# Eighteen Residues' Worth of Questions: a Nanobody Against an EthD Family Reductase

The target is an EthD family reductase from Sphingomonas, possibly one domain of the full protein.

Target sequence: MYILTITFANSTGATFDFDYFRNDHLPKIGRAFGPYGLGYASVLRGEEGVDGKAPPYFATVILSFREESGARDALASGDGQALLDDMAAFTNTKPVLQFNTPVA

Starting nanobody, numbered straight along the chain: QVQLQESGGGLVQPGGSLRLSCAASGSLSGLIGMGWYRQDPGKGRELVALIRTSGDINYAGSVKGRFTISRDNAKNTVYLEMSSLKPEDTAVYYCNAKFSISRGILTDFWGQGTQVTVSS

In silico complex, binder last:
């Protein structure tokens, strides 16, 4: 199991459009990455920091792939690159993308 | 509440040009950007061009160099000048206005859409 995480920081001047993200962007992820063995997705909205202040992240996306090659190929594909380009439609931030493996 | 009035769509031959316009009226408090999105049959909606009140402009890669977005701040109107049109530009084009509702969280208002068809 190989996991791609995408995080959207709530930095000064950052904006985030959850309606487009939920209704228009997330379905594109499913269509683009499904052929590459995307099995499970968890999409989290940042509500607040544990200190009670604004959340450090607007959103966190967790994409579980069956195989490492699937995760890498999905992101490198034309459709994967188009998803990165689509991010301007809902945020002015640059997300942080990371590959992960489960610890447990 | 904001209202969006679009105009300028139509049928054009490949290589042709069109100009879309969208006027925003009503309550504009919190407006952070306006632009154009499009939706092909069988595809999801995608960004075409967005101009933010900061002055930042974003274009889809597929239209960069061919389309130009501009804003008349006095009229709260955005224009999309489309040139060198291709059959793949065929879509319904939606005016979009983005408003801040809470600390960087945005909401959208959408026009009714205007059909652009590029066909010989």
């Amino acid at each position: 199991m190989y996991i791609l995480t995408i995080t959207f920081a709530n930095s000064t001047g950052a904006t985030f459009d959850f309606d487009y993200f939920r209704n228009d962007h997330l379905p594109k992820i499913g269509r683009a990455f499904g052929p590459y063995g995307l099995g499970y997705a968890s999409v989290l909205r940042g509500e607040e920091g544990v200190d009670g202040k604004a959340p450090p992240y607007f959103a966190t996306v967790i994409l579980s792939f069956r195989e490492e090659s699937g995760a890498r190929d999905a992101l490198a594909s034309g459709d994967g690159q188009a998803l990165l380009d689509d991010m301007a439609a809902f945020t002015n931030t640059k997300p942080v993308l990371q590959f992960n493996t489960p610890v447990a | 509440q904001v209202q969006l009035q679009e105009s300028g769509g139509g049928l054009v031959q490949p290589g042709g040009s069109l100009r879309l316009s969208c006027a925003a009226s009503g309550s504009l408090s919190g407006l952070i950007g306006m632009g154009w999105y499009r939706q092909d049959p069988g595809k999801g909606r995608e960004l075409v061009a967005l101009i933010r009140t900061s002055g930042d402009i974003n274009y889809a890669g597929s239209v960069k160099g061919r389309f130009t977005i501009s804003r008349d701040n006095a009229k709260n109107t955005v224009y999309l000048e489309m040139s060198s049109l291709k059959p793949e530009d065929t879509a319904v084009y939606y005016c979009n206005a983005k408003f801040s509702i809470s600390r960087g969280i945005l909401t959208d208002f959408w026009g009714q859409g205007t059909q652009v068809t590029v066909s010989s």

Every structure and every effect on binding described here comes from a prediction model, not from a laboratory test.

## Round 1: R103->L

Q: R103 sits in the binder's CDR3 and only grazes A54 and F58 of the target. What happens if this long, charged side chain becomes a greasy leucine?

A: The swap is expected to reduce affinity strongly, so the template stays as it is. The model finds no dependable placement for the variant, so no new contacts can be read. Those light touches don't explain so large a drop; the loss of arginine's positive charge may contribute.

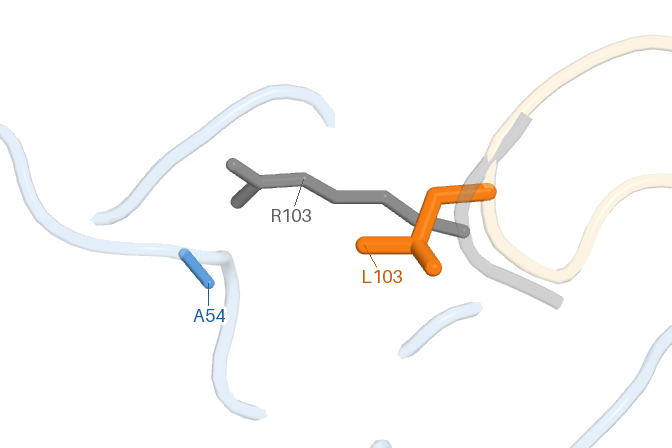
Close-up of R103->L near target residue A54, with the old side chain in gray, the new one in orange and the target in blue. Throughout, dashed lines are the polar contacts of just the one model drawn; only those that persist from model to model count as bonds in the text.

## Round 2: I32->V + I105->Y

Q: I32, in CDR1, has no steady contact with the target. I105, in CDR3, rests against the target's F18 and F58. What does trimming the first and making the second aromatic do?

A: The pair ranks better by the model, and both swaps join the template. V32 still has no steady contact. Y105 now lies against F16, F18, R45 and F58 of the target, and its side chain hydrogen-bonds to the backbone of G46 and F58. The binder's R103 also gains a salt bridge with E48 and hydrogen bonds to N10 and E47. Tyrosine probably suits this spot because it offers both an aromatic face and a polar group, though the two swaps are not tested apart.

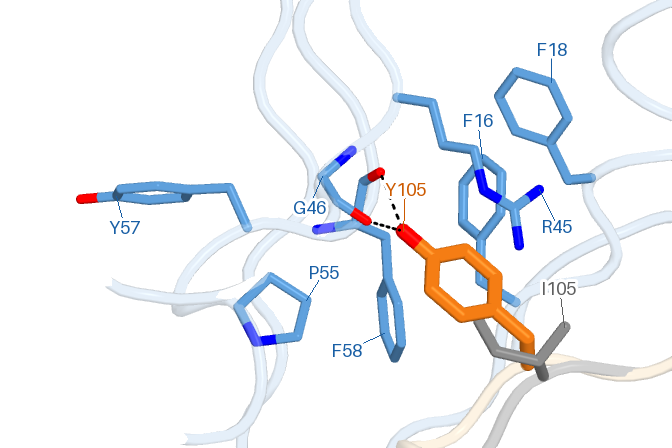
Close-up of I105->Y beside target residues F16, F18, R45, G46, P55, Y57 and F58.

## Round 3: D108->A

Q: D108, near the end of CDR3, carries a negative charge close to the target's D17, which is also negative. What if that charge is simply removed?

A: The variant is more likely to bind, by the model, and A108 enters the template. The new alanine just brushes D17, and the neighboring T107 of the binder loses its hydrogen bond to the target's D19. The gain despite that loss suggests relief from repulsion between like charges. As the only swap in the round, it owns the result.

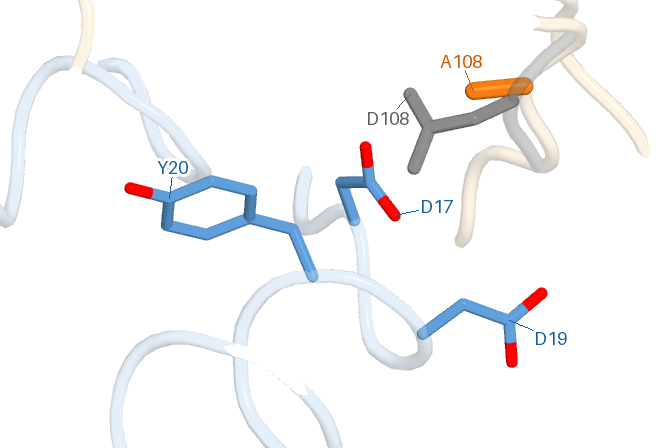
Close-up of D108->A beside target residues D17, D19 and Y20.

## Round 4: R52->Q + G104->I

Q: R52, in CDR2, lies against the target's N92. G104, in CDR3, pairs backbone to backbone with the target's F16. How does the interface take a neutral glutamine at one and a branched isoleucine at the other?

A: This pair is expected to hurt badly, and the template is unchanged. The model offers no trustworthy placement, so neither new residue's contacts can be described. Isoleucine's bulk where glycine had no side chain may be a problem, but the round cannot separate it from the loss of charge at 52.

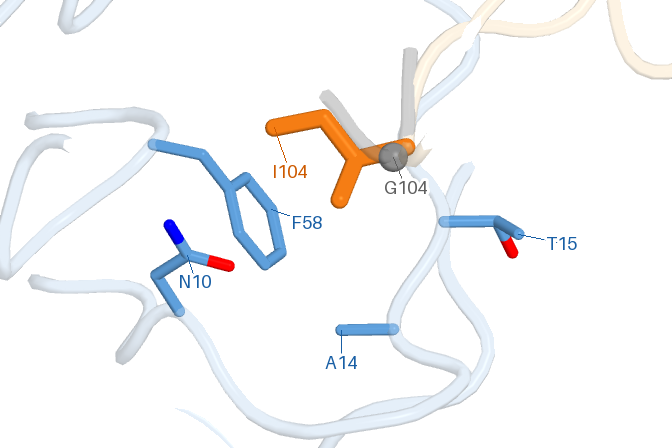
Close-up of G104->I beside target residues N10, A14, T15 and F58.

## Round 5: R103->T + Y105->W

Q: In the template, R103 forms a salt bridge with the target's E48, hydrogen-bonds to N10, E47 and G52, and rests on A54 and P55. Y105 covers F16, F18, R45 and F58, with hydrogen bonds to the backbone of G46 and F58. What follows from a short threonine at 103 and a larger aromatic at 105?

A: Predicted affinity falls sharply, and neither swap is kept. No reliable pose emerges to show where T103 or W105 would go. Threonine cannot supply arginine's charge to E48, a likely part of the trouble, but tryptophan's share stays open.

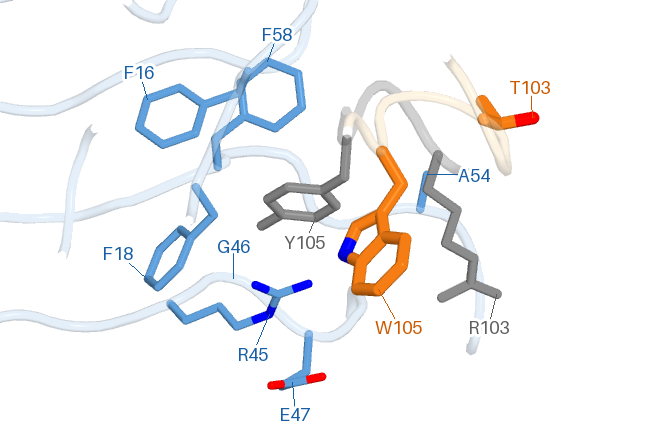
R103->T and Y105->W laid onto the earlier design's pose, near target residues F16, F18, R45, G46, E47, A54 and F58.

## Round 6: G104->T + Y105->W

Q: Now tryptophan at 105 comes with a threonine at G104, the glycine whose backbone pairs with the target's F16. Y105 still has its aromatic contacts and its hydrogen bonds to G46 and F58. Does the new partner change the picture?

A: The double variant ranks far worse, so the template keeps G104 and Y105. Again the model settles on no dependable arrangement. Threonine adds bulk at a glycine, which may disturb the tight backbone pairing, but the two swaps are not separated here.

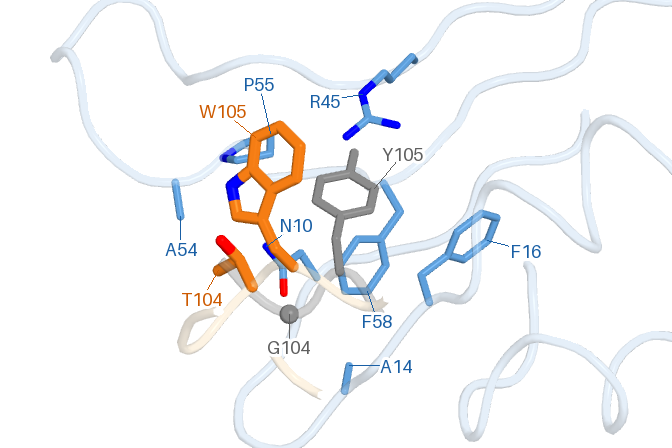
G104->T and Y105->W laid onto the earlier design's pose, near target residues N10, A14, F16, R45, A54, P55 and F58.

## Round 7: Y105->R + A108->N

Q: Y105 lies among the target's F16, F18, R45 and F58, while A108 only brushes D17. What if 105 becomes positively charged and 108 becomes polar?

A: The model expects a large loss of affinity, and both swaps are dropped. This time there are contacts to read. N108 hydrogen-bonds to D17, and the binder's R52 gains hydrogen bonds to the backbone of A88 and T91. R105, however, keeps only F18 and sits close to the target's R45, while R103 loses its contacts with N10 and A54, and W110 leaves Y20. Putting one positive charge beside another is the likely fault, and the new hydrogen bonds don't make up for it.

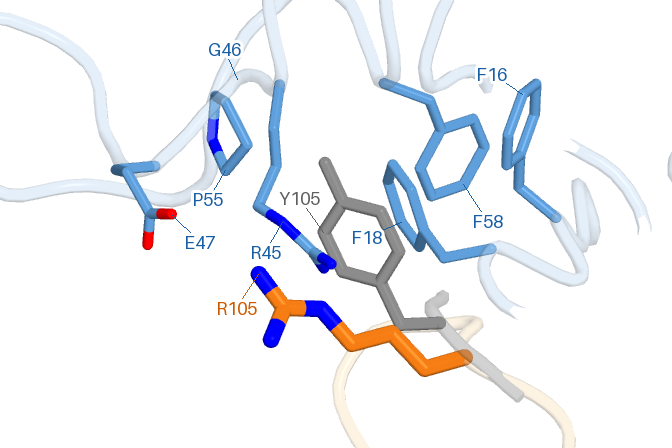
Close-up of Y105->R beside target residues F16, F18, R45, G46, E47, P55 and F58.

## Round 8: K98->H + R103->L

Q: K98, in CDR3, forms a salt bridge with the target's D17 and hydrogen-bonds to the backbone of A89. R103 holds E48, N10, E47 and G52. What if histidine replaces the first and leucine the second?

A: Binding is much less likely, by the model, and the template stands. No placement is firm enough to show new contacts. Both swaps weaken or remove positive charge facing target acids, a plausible cause. Since R103->L also fails by itself in an earlier template, this round says little about K98 alone.

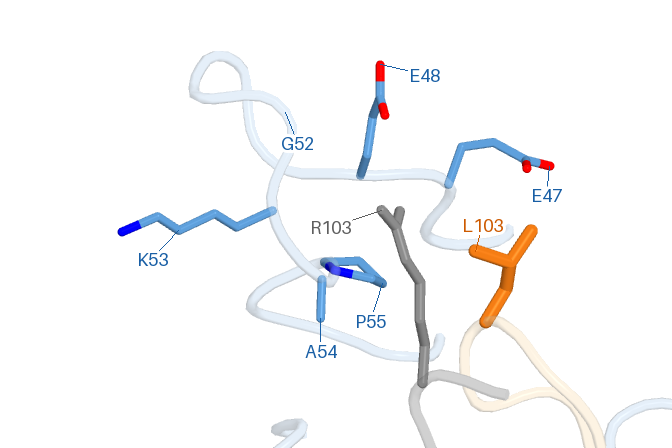
R103->L laid onto the earlier design's pose, near target residues E47, E48, G52, K53, A54 and P55.

## Round 9: Y105->G + L106->R

Q: L106, next to Y105 in CDR3, rests against the target's T15, F16 and D17 and pairs with F16 through its backbone. Y105 covers F16, F18, R45 and F58. What if 105 loses its side chain and 106 gains a charged one?

A: The combination is expected to reduce affinity greatly, and it is not carried forward. The model gives no steady pose to inspect. Glycine has nothing with which to cover the target's phenylalanines, which probably matters, though the arginine at 106 may be as much to blame.

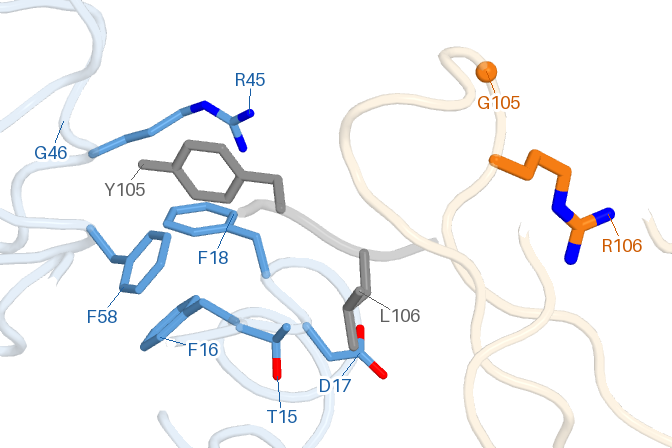
Y105->G and L106->R laid onto the earlier design's pose, near target residues T15, F16, D17, F18, R45, G46 and F58.

## Round 10: Y105->H + L106->F

Q: Suppose both neighbors are aromatic: histidine for Y105, which touches F16, F18, R45 and F58, and phenylalanine for L106, which touches T15, F16 and D17. Is ring character enough?

A: Not in this pairing: it ranks far worse, and the template does not move. The new contacts cannot be trusted enough to list. Histidine is smaller and more polar than tyrosine, and phenylalanine is bulkier than leucine; either change may contribute.

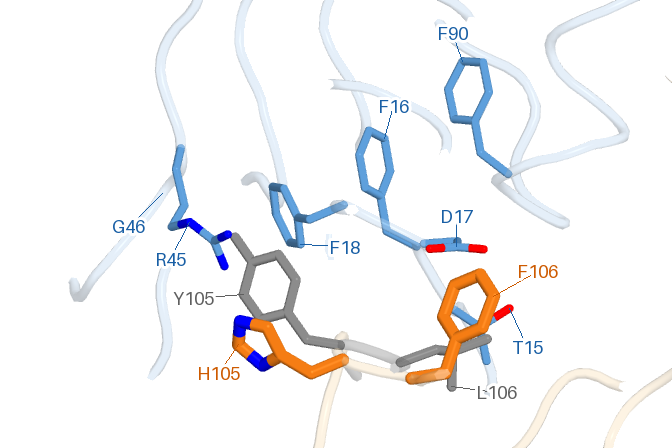
Close-up of Y105->H and L106->F beside target residues T15, F16, D17, F18, R45, G46 and F90.

## Round 11: S102->G + Y105->W

Q: S102, in CDR3, has no steady contact with the target. Y105 has its aromatic neighbors, plus hydrogen bonds to the backbone of G46 and F58. What does glycine at 102 do alongside tryptophan at 105?

A: The pair is expected to help, and G102 and W105 both enter the template. G102 remains without steady contact. W105 keeps F16, F18 and F58 but gives up R45 and both hydrogen bonds. Tryptophan's larger aromatic surface may repay that loss, though glycine's part is not isolated.

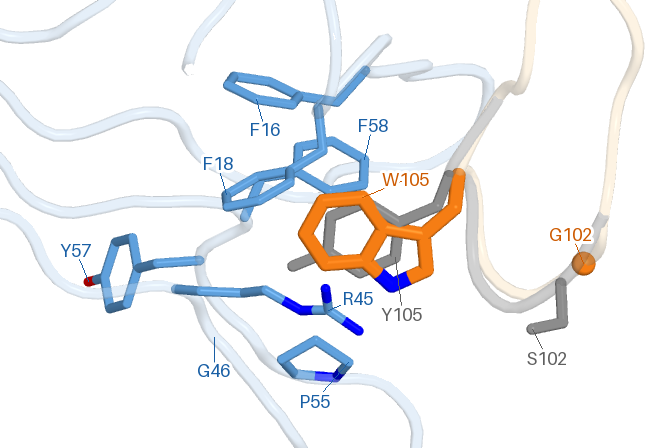
Close-up of S102->G and Y105->W beside target residues F16, F18, R45, G46, P55, Y57 and F58.

## Round 12: S100->E + W105->Y

Q: S100, in CDR3, has no steady target contact, and W105 rests on the target's F16, F18 and F58. What if 100 turns acidic while 105 goes back to tyrosine?

A: The model ranks this far worse, and the template keeps S100 and W105. E100 still touches nothing steadily, while Y105 recovers R45 and its hydrogen bonds to G46 and F58. The contacts therefore don't explain the drop, and the round cannot say which swap causes it.

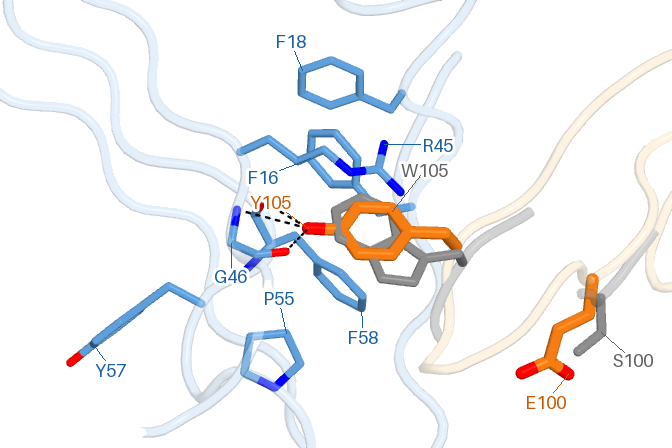
Close-up of S100->E and W105->Y beside target residues F16, F18, R45, G46, P55, Y57 and F58.

## Round 13: G104->A + L106->Q

Q: G104 and L106 both pair with the target's F16 through their backbones, and L106 also rests on T15, F16 and D17. Can they accept the smallest possible side chain at 104 and a polar one at 106?

A: Predicted affinity drops steeply, and both swaps are set aside. No dependable pose is found. Glutamine is a poor match for leucine's greasy contact with F16, a likely factor, but alanine at 104 is not cleared.

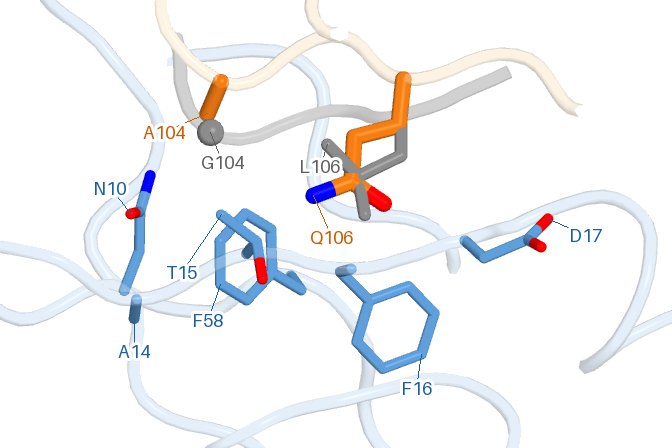
G104->A and L106->Q laid onto the earlier design's pose, near target residues N10, A14, T15, F16, D17 and F58.

## Round 14: R52->K + L106->A

Q: Here R52, which lies against the target's N92, keeps its charge as lysine, while L106 shrinks to alanine but stays nonpolar. Are these gentler swaps tolerated?

A: The variant is far less likely to bind, by the model, so the template is retained. Its placement is too uncertain to reveal contacts. Alanine has less surface to offer T15, F16 and D17, which may account for some of the loss; lysine's effect is not separable.

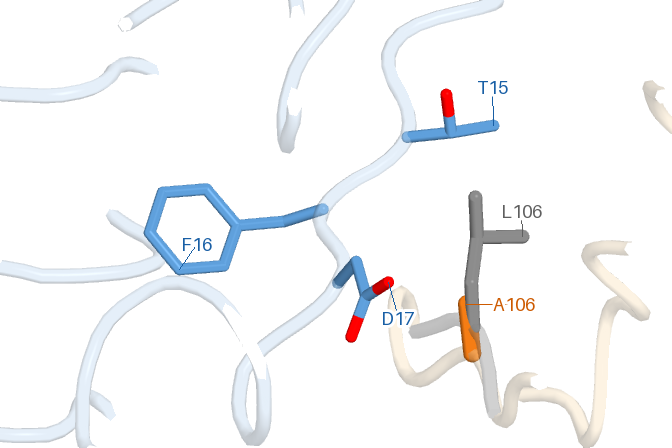
L106->A laid onto the earlier design's pose, near target residues T15, F16 and D17.

## Round 15: R52->F + R103->Q

Q: With W105 in the template, R103 hydrogen-bonds to the target's N10 through its backbone and rests on A54. R52 still lies against N92. What if both arginines give way, one to an aromatic and one to a neutral polar residue?

A: The pair is expected to hurt severely, and neither swap stays. F52 and Q103 both lack steady contact, although the binder's T107 regains its hydrogen bond to D19. Losing two positive charges near an acidic target surface is a reasonable suspect.

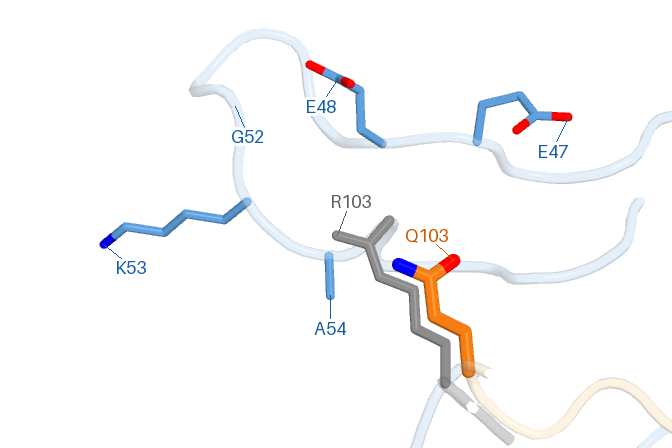
Close-up of R103->Q beside target residues E47, E48, G52, K53 and A54.

## Round 16: R103->F

Q: What if R103, with its backbone bond to N10 and its contact with A54, is swapped alone for a large aromatic?

A: It ranks far worse, and R103 remains. No reliable pose shows where F103 would sit. With nothing else changed, the predicted loss belongs to this swap, and it suggests that size without charge does not replace arginine.

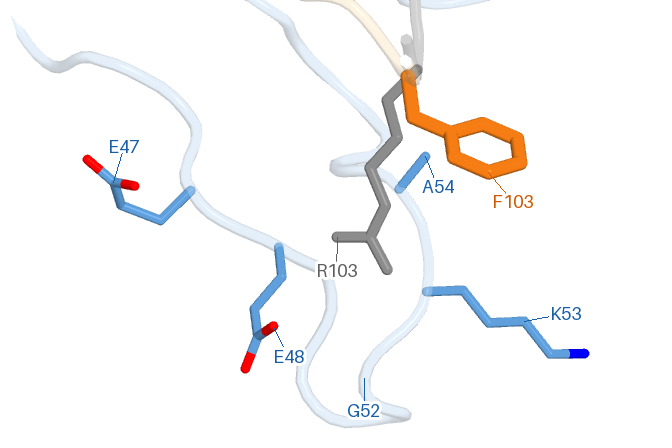
R103->F laid onto the earlier design's pose, near target residues E47, E48, G52, K53 and A54.

## Round 17: L50->M + G104->L

Q: L50, in CDR2, just brushes the target's A88, and G104 pairs with F16 through its backbone. What do methionine at 50 and leucine at 104 bring?

A: A large fall in affinity is predicted, and the template is unchanged. The model gives no firm placement. Methionine resembles leucine in size and greasiness, so the added bulk at 104 is the likelier cause, though this remains unproven.

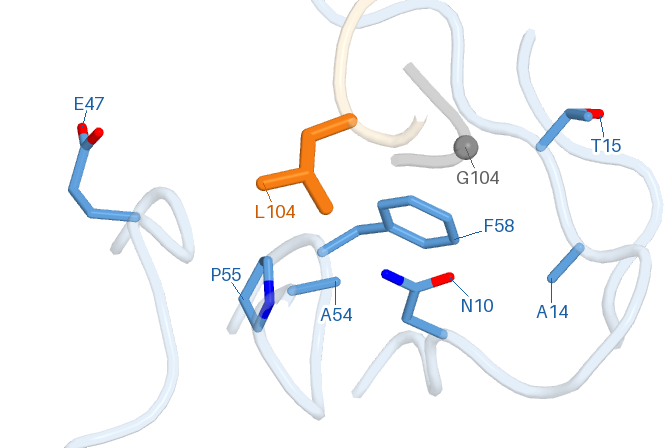
G104->L laid onto the earlier design's pose, near target residues N10, A14, T15, E47, A54, P55 and F58.

## Round 18: R103->T + G104->V

Q: Finally, neighbors R103 and G104 change together, to threonine and valine. R103 bonds to N10 and rests on A54; G104 pairs with F16. How does the loop respond?

A: The model expects much weaker binding, and both swaps are rejected. No trustworthy pose appears. Lost charge at 103 and added bulk at 104 may both contribute, and the round does not divide the blame.

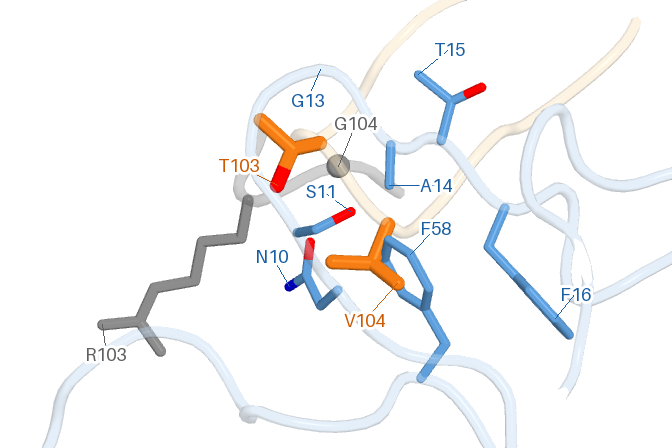
R103->T and G104->V laid onto the earlier design's pose, near target residues N10, S11, G13, A14, T15, F16 and F58.

## The best design

The template left standing is the one from round 11. It differs from the start by I32->V, S102->G, I105->W and D108->A, and the model ranks it far better than the start.

Final design: QVQLQESGGGLVQPGGSLRLSCAASGSLSGLVGMGWYRQDPGKGRELVALIRTSGDINYAGSVKGRFTISRDNAKNTVYLEMSSLKPEDTAVYYCNAKFSIGRGWLTAFWGQGTQVTVSS

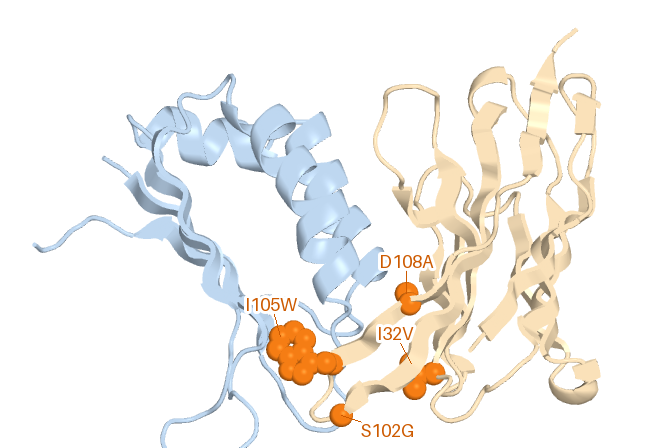
The whole final complex, target in pale blue and binder in pale orange, with the side chains that differ from the start as orange spheres.

## What this target wants from a binder

The predictions favor a large aromatic at 105, set against the target's F16, F18 and F58. Tyrosine and tryptophan both appear in improved designs, each with a companion swap. Arginine, glycine and histidine appear only in variants that rank far worse, also in company.

R103 is the clearest position to leave alone: leucine and phenylalanine each fail there as single swaps, and threonine and glutamine fail in pairs. Next to it, the model favors glycine at 104, where every larger residue tried goes with a steep loss, and leucine at 106, where charged, polar, bulkier and smaller replacements all do. Those swaps always come in pairs, so the advice is strong but not proven position by position.

Charge matters too. The target shows acids at D17, D19 and D24, so the predictions favor avoiding an acid at 108, where alanine alone helps. They also support keeping K98, which meets D17, and R52, although neither is tested alone. In the framework, R45 forms a salt bridge with D24, while Y37 and L47 rest against A89; these are never swapped, so their value is inferred from contacts only.

One caution remains: contacts are not the whole story. Round 12 restores hydrogen bonds and still ranks far worse, so a richer set of contacts is no guarantee of a better predicted binder.